Engineer: How does a small helical binder grip a surface where hydrophobic patches lie among acidic side chains and exposed backbone? That is the problem posed by this site on a tail assembly chaperone from Gordonia.

Target sequence: MAKHIITPADSPDVQVEFEIPRAGKAPLEFTVPRIDYSADFEKRLADWAGERMKVTQDGDGADVVPDPISDREAIIAQLRIAGNLKAATVKQIETLTNGELNQIYGIWTEQSKVTVGESEASDS

Starting 84-residue minibinder: SGKKSEPVFQFLKPMYILYEVYLKLIKKALTEEQFEALEEAIKELKEALEKGAADDELKAKKEKIEEVMKDIVEKNKERRKERN

This is the structural model for those sequences.
Amino acid sequence: MAKHIITPADSPDVQVEFEIPRAGKAPLEFTVPRIDYSADFEKRLADWAGERMKVTQDGDGADVVPDPISDREAIIAQLRIAGNLKAATVKQIETLTNGELNQIYGIWTEQSKVTVGESEASDS
Amino acid sequence: SGKKSEPVFQFLKPMYILYEVYLKLIKKALTEEQFEALEEAIKELKEALEKGAADDELKAKKEKIEEVMKDIVEKNKERRKERN
């Protein structure tokens, strides 16, 4: 039977695993699915941003324009949302340098571009 | 520099979503001139993303958006202080 087998979203094949060694501590480890396999990622990111960037009122009733989300905060939010990461893990990610975060984000987005089963010439 | 738009492109795709959300949320607090300036800057990033612009162009569009947003936030703070 020549069925086309689709990789499901919970397959380990579409999970991106990270390990960040830390001197004198257990390594920081977490997993984030590829972006294409993260349900409603763009909607969930937008919903979070909507809560984060609410316009408020000061004591005189004037609109207070909030500061926009920084690049660093945006990267961390994407990882948190896509991976459904626990608060404790997110707190540890927030201690990483920008260099470490940029490596993680670069790997995650690069891995997210390779579609298992669509881009391969051979079986995998 | 150069023609390696891939890493900046991948970052700015979701950032575009955040800029659009921001524009919509703060619209009521903006003058027409401020809204048009931010809307234009965000549109230019969208167009650059759609054509696969190089990293340098993408960074320039991002920097313009940030400049406009910074001015909006600063002017809002000044207006609120002057009002007393």
């Amino acid at each position: 039977m020549a069925k086309h087998i689709i990789t499901p979203a919970d397959s380990p094949d579409v999970q991106v695993e990270f390990e960040i060694p830390r001197a004198g501590k257990a390594p920081l480890e977490f997993t984030v699915p590829r972006i294409d396999y993260s349900a409603d990622f763009e909607k969930r990111l937008a919903d979070w941003a909507g809560e984060r960037m609410k316009v408020t009122q000061d004591g005189d009733g004037a609109d207070v324009v909030p500061d926009p989300i920084s690049d660093r905060e945006a990267i961390i939010a994407q990882l948190r949302i896509a991976g459904n990461l626990k608060a404790a893990t997110v707190k540890q990610i927030e201690t990483l340098t920008n260099g470490e975060l940029n490596q993680i984000y670069g790997i995650w987005t690069e891995q997210s571009k390779v579609t298992v089963g669509e881009s391969e010439a051979s079986d995998s | 520099s150069g023609k390696k738009s891939e890493p900046v492109f991948q970052f700015l795709k979701p950032m575009y979503i955040l800029y659009e959300v921001y524009l919509k949320l703060i619209k009521k607090a903006l003058t027409e001139e401020q809204f048009e300036a931010l809307e234009e800057a965000i549109k230019e990033l969208k167009e650059a993303l759609e054509k696969g612009a190089a990293d340098d162009e993408l960074k320039a569009k991002k920097e313009k958006i940030e400049e406009v947003m910074k001015d909006i936030v600063e002017k809002n703070k000044e207006r609120r202080k002057e009002r007393n």

Analyst: It lays its first helix along the target's helices, while its third meets a stretch of strand and loop. All structures and outcomes here come from computation, not from measurement.

Engineer: What about Glu6Pro, Leu18Asp and Ile26Val in the binder?

Analyst: Glu6 has no lasting contact, Leu18 rests on target Leu45, Ile69 and Ala74, and Ile26 on target Val55, Val65 and Pro66. The set is predicted to destabilize the complex severely. No reliable binding arrangement emerges. Burying aspartate among hydrophobic groups is a plausible cause, though untested alone.

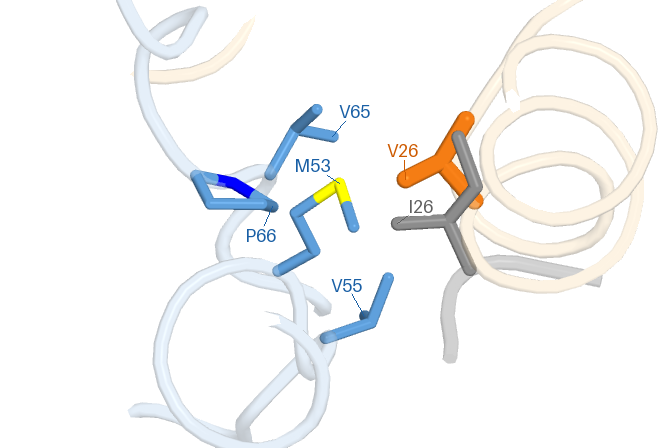
Ile26Val near target Val55, Val65 and Pro66, with the old side chain gray, the new one orange and target residues blue. The close-ups each come from a single predicted structure, whose polar contacts are dashed; the description keeps to bonds found in a majority of the models.

Engineer: And Glu6Asp by itself?

Analyst: Starting from that unengaged glutamate, little change is expected. Aspartate keeps the charge and only grazes target Lys113.

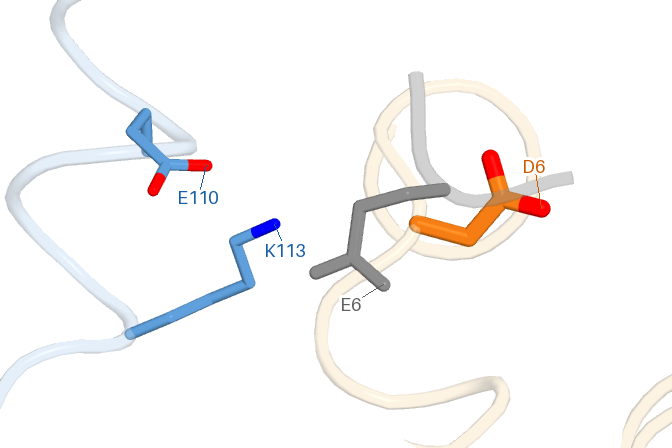
Glu6Asp beside target Glu110 and Lys113.

Engineer: What does Met69Tyr do?

Analyst: Binder Met69 leans on target Pro68, and replacing it is expected to hurt. Tyrosine reaches target Met53, Val65 and Pro68 and hydrogen-bonds to the Pro66 backbone, but binder Tyr22 loses its own bond there. The newcomer seems to displace a well-placed neighbor.

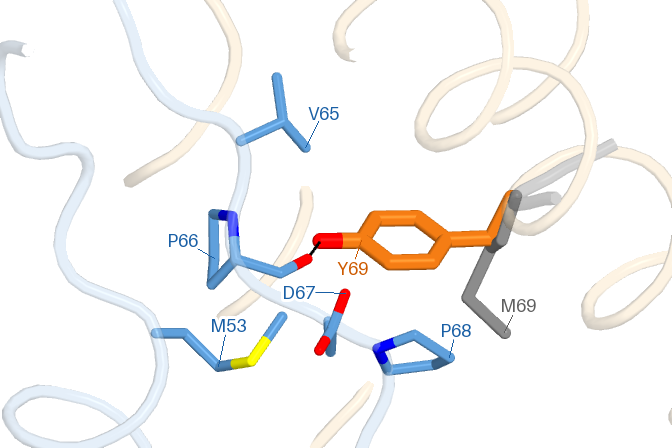
Met69Tyr with target Met53, Val65, Pro66 and Pro68.

Engineer: Next, Phe9Tyr, Gln10Phe and Ala29Leu?

Analyst: Phe9 has no stable partner, Gln10 touches target Thr109 and Lys113, and Ala29 meets target Asp63. Together they are predicted to stabilize the complex, making this the best design so far, and all three carry forward. Tyr9 stays free, Phe10 keeps glutamine's partners, and Leu29 adds target Val55 and Val65. More hydrophobic coverage may explain it, but the credit cannot be divided.

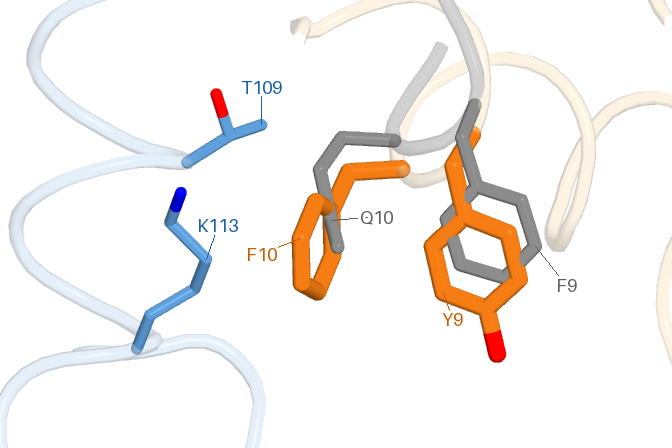
Gln10Phe and Phe9Tyr with target Thr109 and Lys113.

Engineer: On that background, Ile17Ala, Ile72Phe and Arg83His?

Analyst: Ile17 lies against target Glu42 and Ala46, Ile72 touches target Val65, and Arg83 brushes target Asp60. A large destabilization is predicted. The binder shifts, Ala17 and Phe72 hold no contacts, and His83 only skims the target. Losing both isoleucine contacts may loosen the fit.

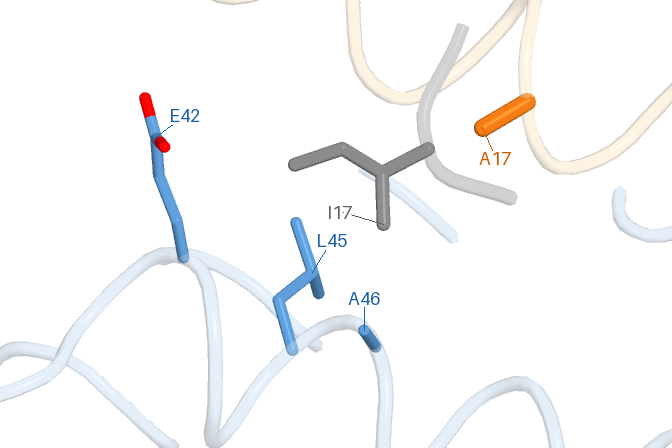
Ile17Ala near target Glu42, Leu45 and Ala46.

Engineer: How about Lys4Asp, Ile17Arg and Met69Tyr?

Analyst: Lys4 is free, Ile17 covers target Glu42 and Ala46, and Met69 meets target Pro68. This is expected to hurt badly. Arg17 forms a salt bridge with Glu42 but leaves Ala46, and Tyr69 again takes the Pro66 backbone. That tyrosine was unfavorable alone, so it probably contributes.

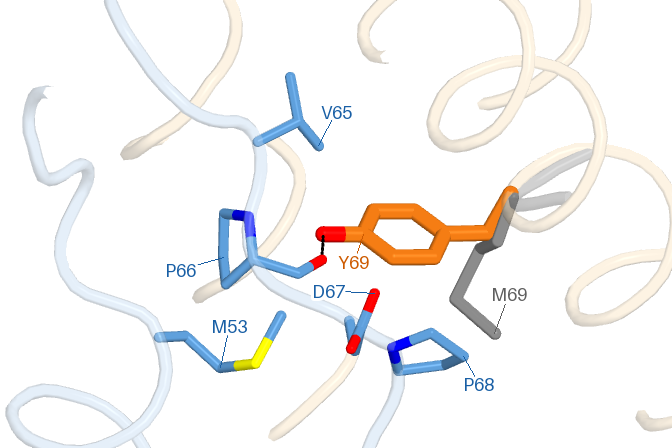
Met69Tyr among target Met53, Val65, Pro66 and Pro68.

Engineer: Ser5Lys, Leu18Arg and Val73Ala?

Analyst: Ser5 is unengaged, Leu18 touches target Leu45 and Ile69, and Val73 brushes the target's Val65 to Pro68 loop. The complex is predicted to be strongly destabilized. The binder has no trustworthy placement, leaving no contacts to explain why.

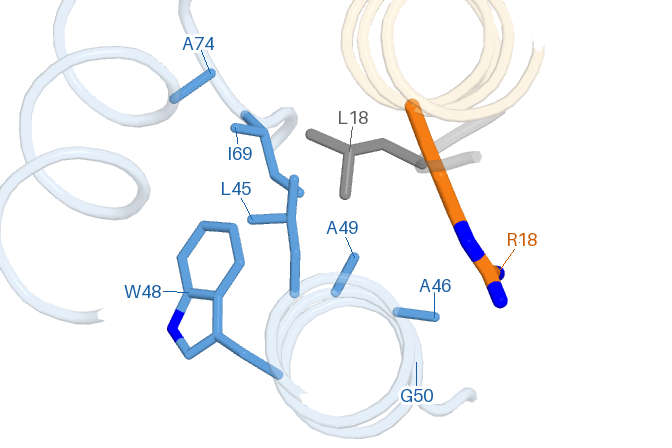
Leu18Arg with target Leu45, Trp48, Ile69 and Ala74.

Engineer: What if Glu6Pro comes alone?

Analyst: Glu6 still lacks a regular partner, and the prediction is essentially unchanged. Proline makes no contact either. Helix starts often accept it, which points to the first design's other mutations as its trouble.

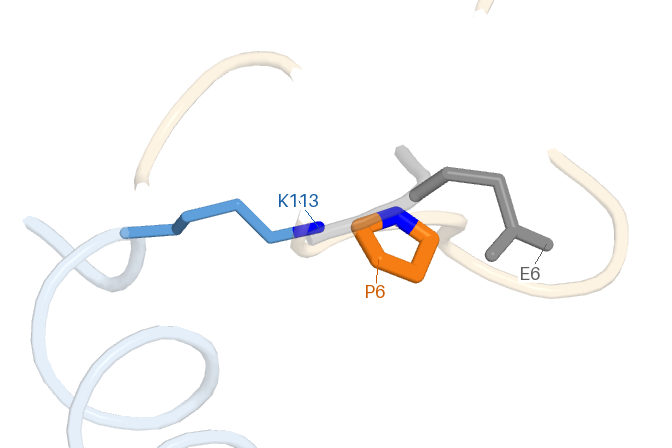
Glu6Pro near target Lys113.

Engineer: Now Lys4His, Leu29Arg and Arg80His?

Analyst: Lys4 is free, and Leu29 covers target Val55, Asp63 and Val65. Arg80 pairs with target Asp58 and touches Ala62 and Val64. The combination should hurt greatly, according to the prediction. Arg29 gains a salt bridge to Asp63, but binder Asn76 loses its backbone bond there. His80 hydrogen-bonds to Asp58 and gives up the other two partners, so weaker strand coverage may contribute.

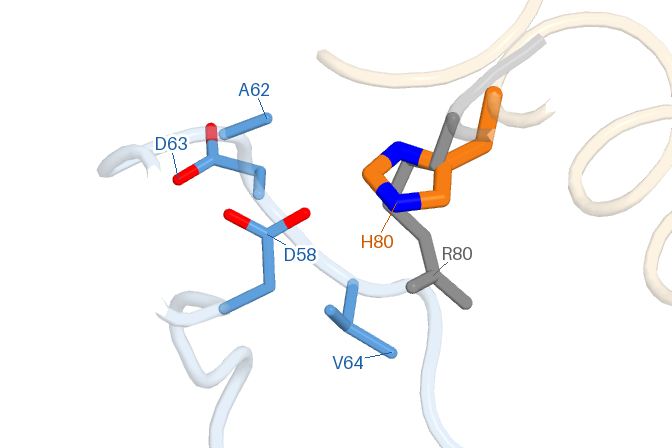
Arg80His with target Asp58, Ala62 and Val64.

Engineer: Lys4Tyr, Leu18Arg and Leu25Met?

Analyst: Lys4 has no partner, Leu18 meets target Leu45 and Ile69, and Leu25 lies over target Gly50 and Met53. Predicted stability is about level. Arg18 bonds to the backbone of target Ile69 and Ser70 and pairs with Asp71, while Met25 adds target Lys54. Binder Phe11 loses its contacts, perhaps offsetting the gains. Arginine can evidently fit at 18 in some combinations.

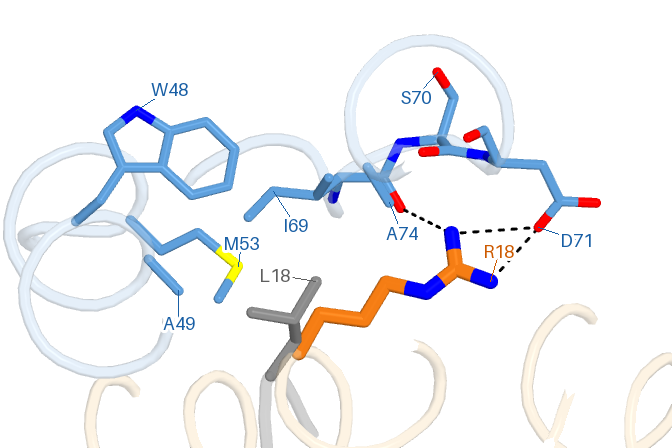
Leu18Arg with target Ile69, Ser70, Asp71 and Ala74.

Engineer: What happens with Tyr22Gln?

Analyst: Tyr22 contacts target Met53, Pro66 and Pro68 and hydrogen-bonds to the Pro66 backbone. The mutation is predicted to destabilize the complex. Glutamine keeps only Met53, apparently lacking both the ring's broad face and the hydroxyl's reach.

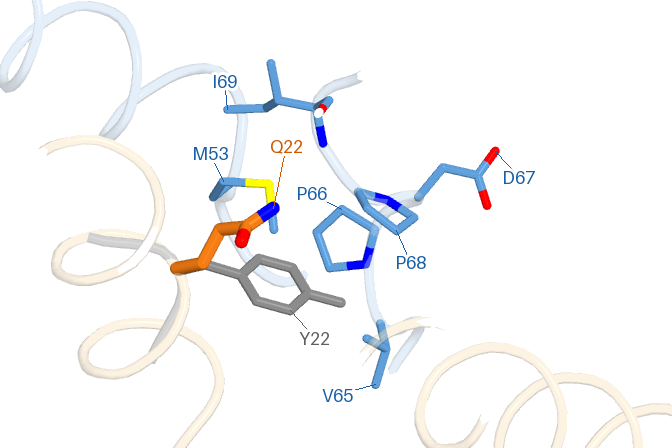
Tyr22Gln with target Met53, Pro66 and Pro68.

Engineer: And Ser5Asp?

Analyst: Ser5 sits unengaged in a loop, and no real difference is expected. Asp5 makes a backbone hydrogen bond to target Lys113, probably too exposed to matter.

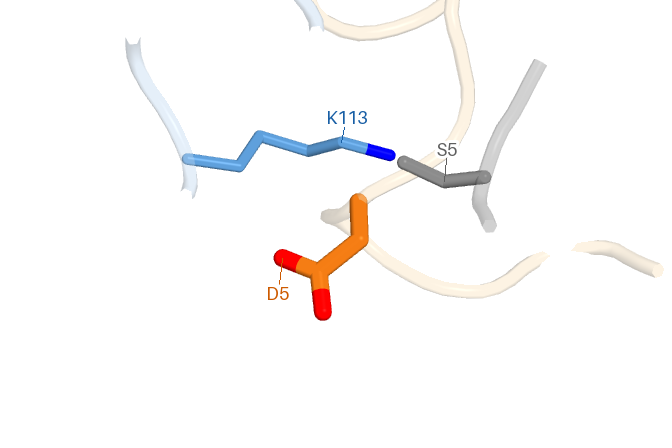
Ser5Asp beside target Lys113.

Engineer: Phe11Asn, Pro14Gln and Leu29His?

Analyst: Phe11 nestles against target Asp71, Ile75 and Tyr105, Pro14 touches target Gln78, and Leu29 covers target Val55, Asp63 and Val65. These are expected to hurt considerably. Asn11 retains only Tyr105, although Gln14 adds target Leu45 and His29 hydrogen-bonds to Asp63. The lost aromatic surface is one suspect among three.

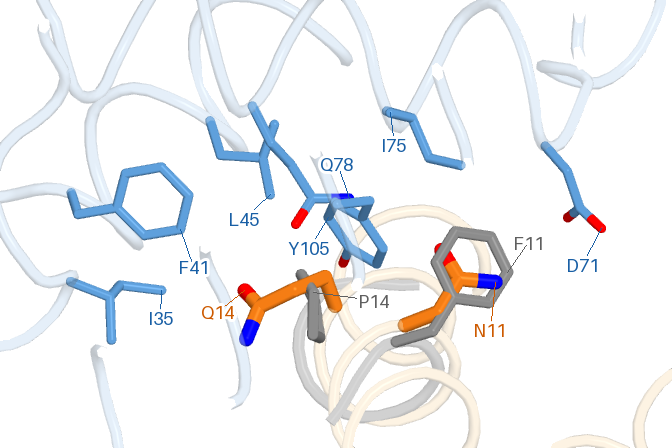
Phe11Asn and Pro14Gln with target Leu45, Ile75, Gln78 and Tyr105.

Engineer: Leu25Gln, Leu29Val and Asp56Glu?

Analyst: Leu25 covers target Gly50 and Met53, Leu29 has those same three partners, and Asp56 has none. The modelled complex is about as stable as before. Gln25 keeps both contacts. Val29 loses target Val65, but binder Ile26 regains target Val55, which may compensate.

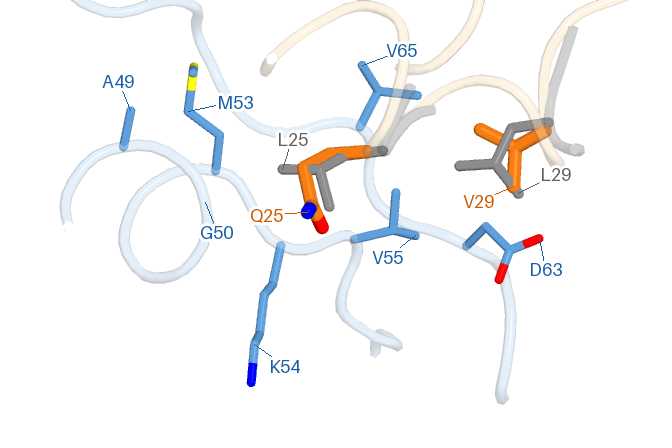
Leu25Gln and Leu29Val with target Gly50, Met53, Val55 and Asp63.

Engineer: What of Lys4Ser, Ile17Val and Ile26Trp?

Analyst: Lys4 is free, Ile17 meets target Glu42 and Ala46, and Ile26 sits against target Val65 and Pro66. The predicted destabilization is large. Val17 keeps its partners. Trp26 bonds to the target's Met53 backbone, while binder Tyr22 loses Pro66, suggesting that the bulky ring crowds this loop.

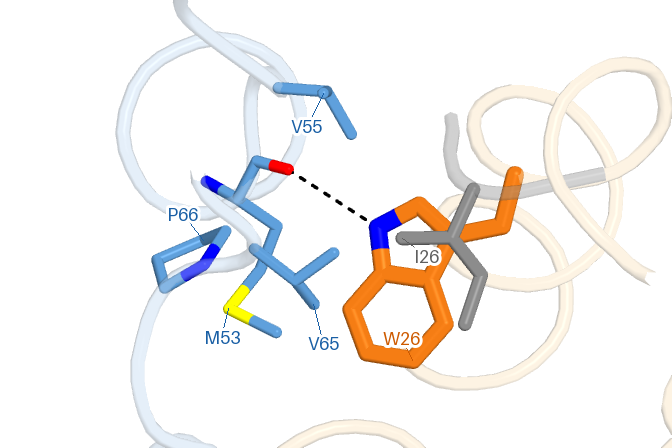
Ile26Trp with target Met53, Val65 and Pro66.

Engineer: Pro14Ala?

Analyst: Pro14 touches target Gln78 from within the first helix. The mutation is expected to help, and it carries forward in the best design so far. Alanine keeps Gln78, while binder Glu6, Pro7 and Phe10 gain target Glu110, Gly106 and Ile35, respectively. Restoring the backbone hydrogen bond that proline cannot donate may let the helix settle.

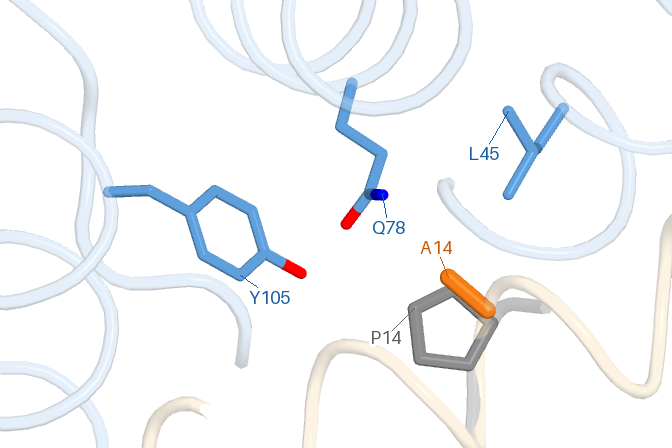
Pro14Ala with target Leu45, Gln78 and Tyr105.

Engineer: From there, Phe10Thr, Tyr22Gln and Arg80Ser?

Analyst: Phe10 touches target Ile35 and Thr109, Tyr22 holds target Met53 and the proline loop, and Arg80 spans target Asp58, Ala62 and Val64. The trio is predicted to destabilize the complex. Thr10 keeps just Thr109, Gln22 just Met53, and Ser80 a hydrogen bond to Asp58. Tyr22Gln was unfavorable alone and could account for much of this.

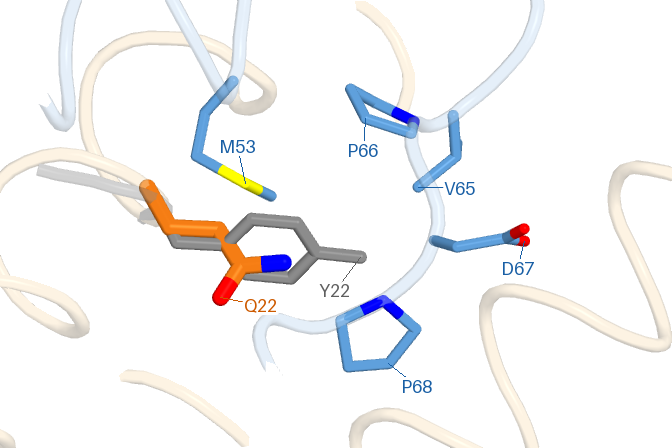
Tyr22Gln near target Met53, Pro66 and Pro68.

Engineer: And Asn76Ser?

Analyst: Asn76 touches target Val65 and hydrogen-bonds to its backbone and that of Asp63. The expected effect is negligible. Serine keeps the touch but loses both bonds, which may barely repay the cost of displacing water.

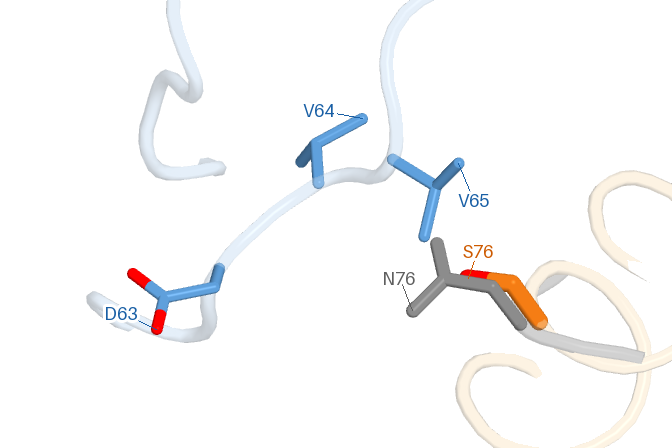
Asn76Ser with target Asp63, Val64 and Val65.

Engineer: Which design comes out best overall?

Analyst: The one carrying Phe9Tyr, Gln10Phe, Pro14Ala and Ala29Leu. Its interface is modelled with confidence, and it is predicted to be far more stable than the starting complex.

Final sequence: SGKKSEPVYFFLKAMYILYEVYLKLIKKLLTEEQFEALEEAIKELKEALEKGAADDELKAKKEKIEEVMKDIVEKNKERRKERN

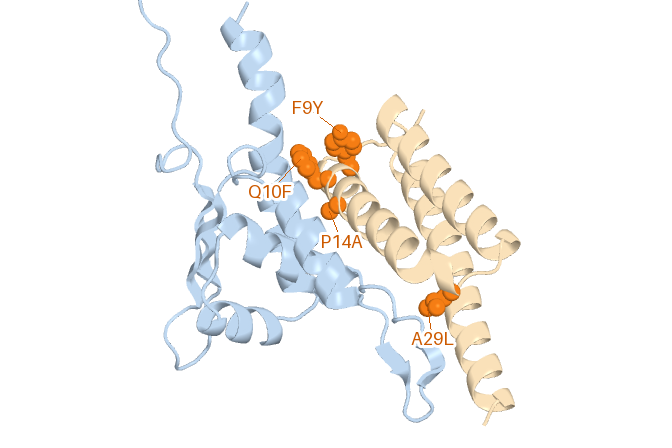
The whole final complex, with the target pale blue, the binder pale orange and side chains that differ from the start as orange spheres.

Engineer: So what does this target want from a binder?

Analyst: The predictions favor a largely hydrophobic face on the first helix. The clearest evidence is for alanine over proline at binder position 14, and tyrosine at 22 to hold the target's proline loop, with methionine rather than tyrosine beside it at 69. Grouped mutations give weaker support to aromatics at 10 and 11, aliphatic side chains at 17, 18, 26 and 29, and arginine at 80 facing target Asp58. Binder positions 5, 6, 25 and 76 accept some substitution.

The predictions argue against crowding Tyr22 and, less certainly, against aspartate at 18. Around this acidic site, a new salt bridge or hydrogen bond is not expected to help reliably when it costs an existing fit.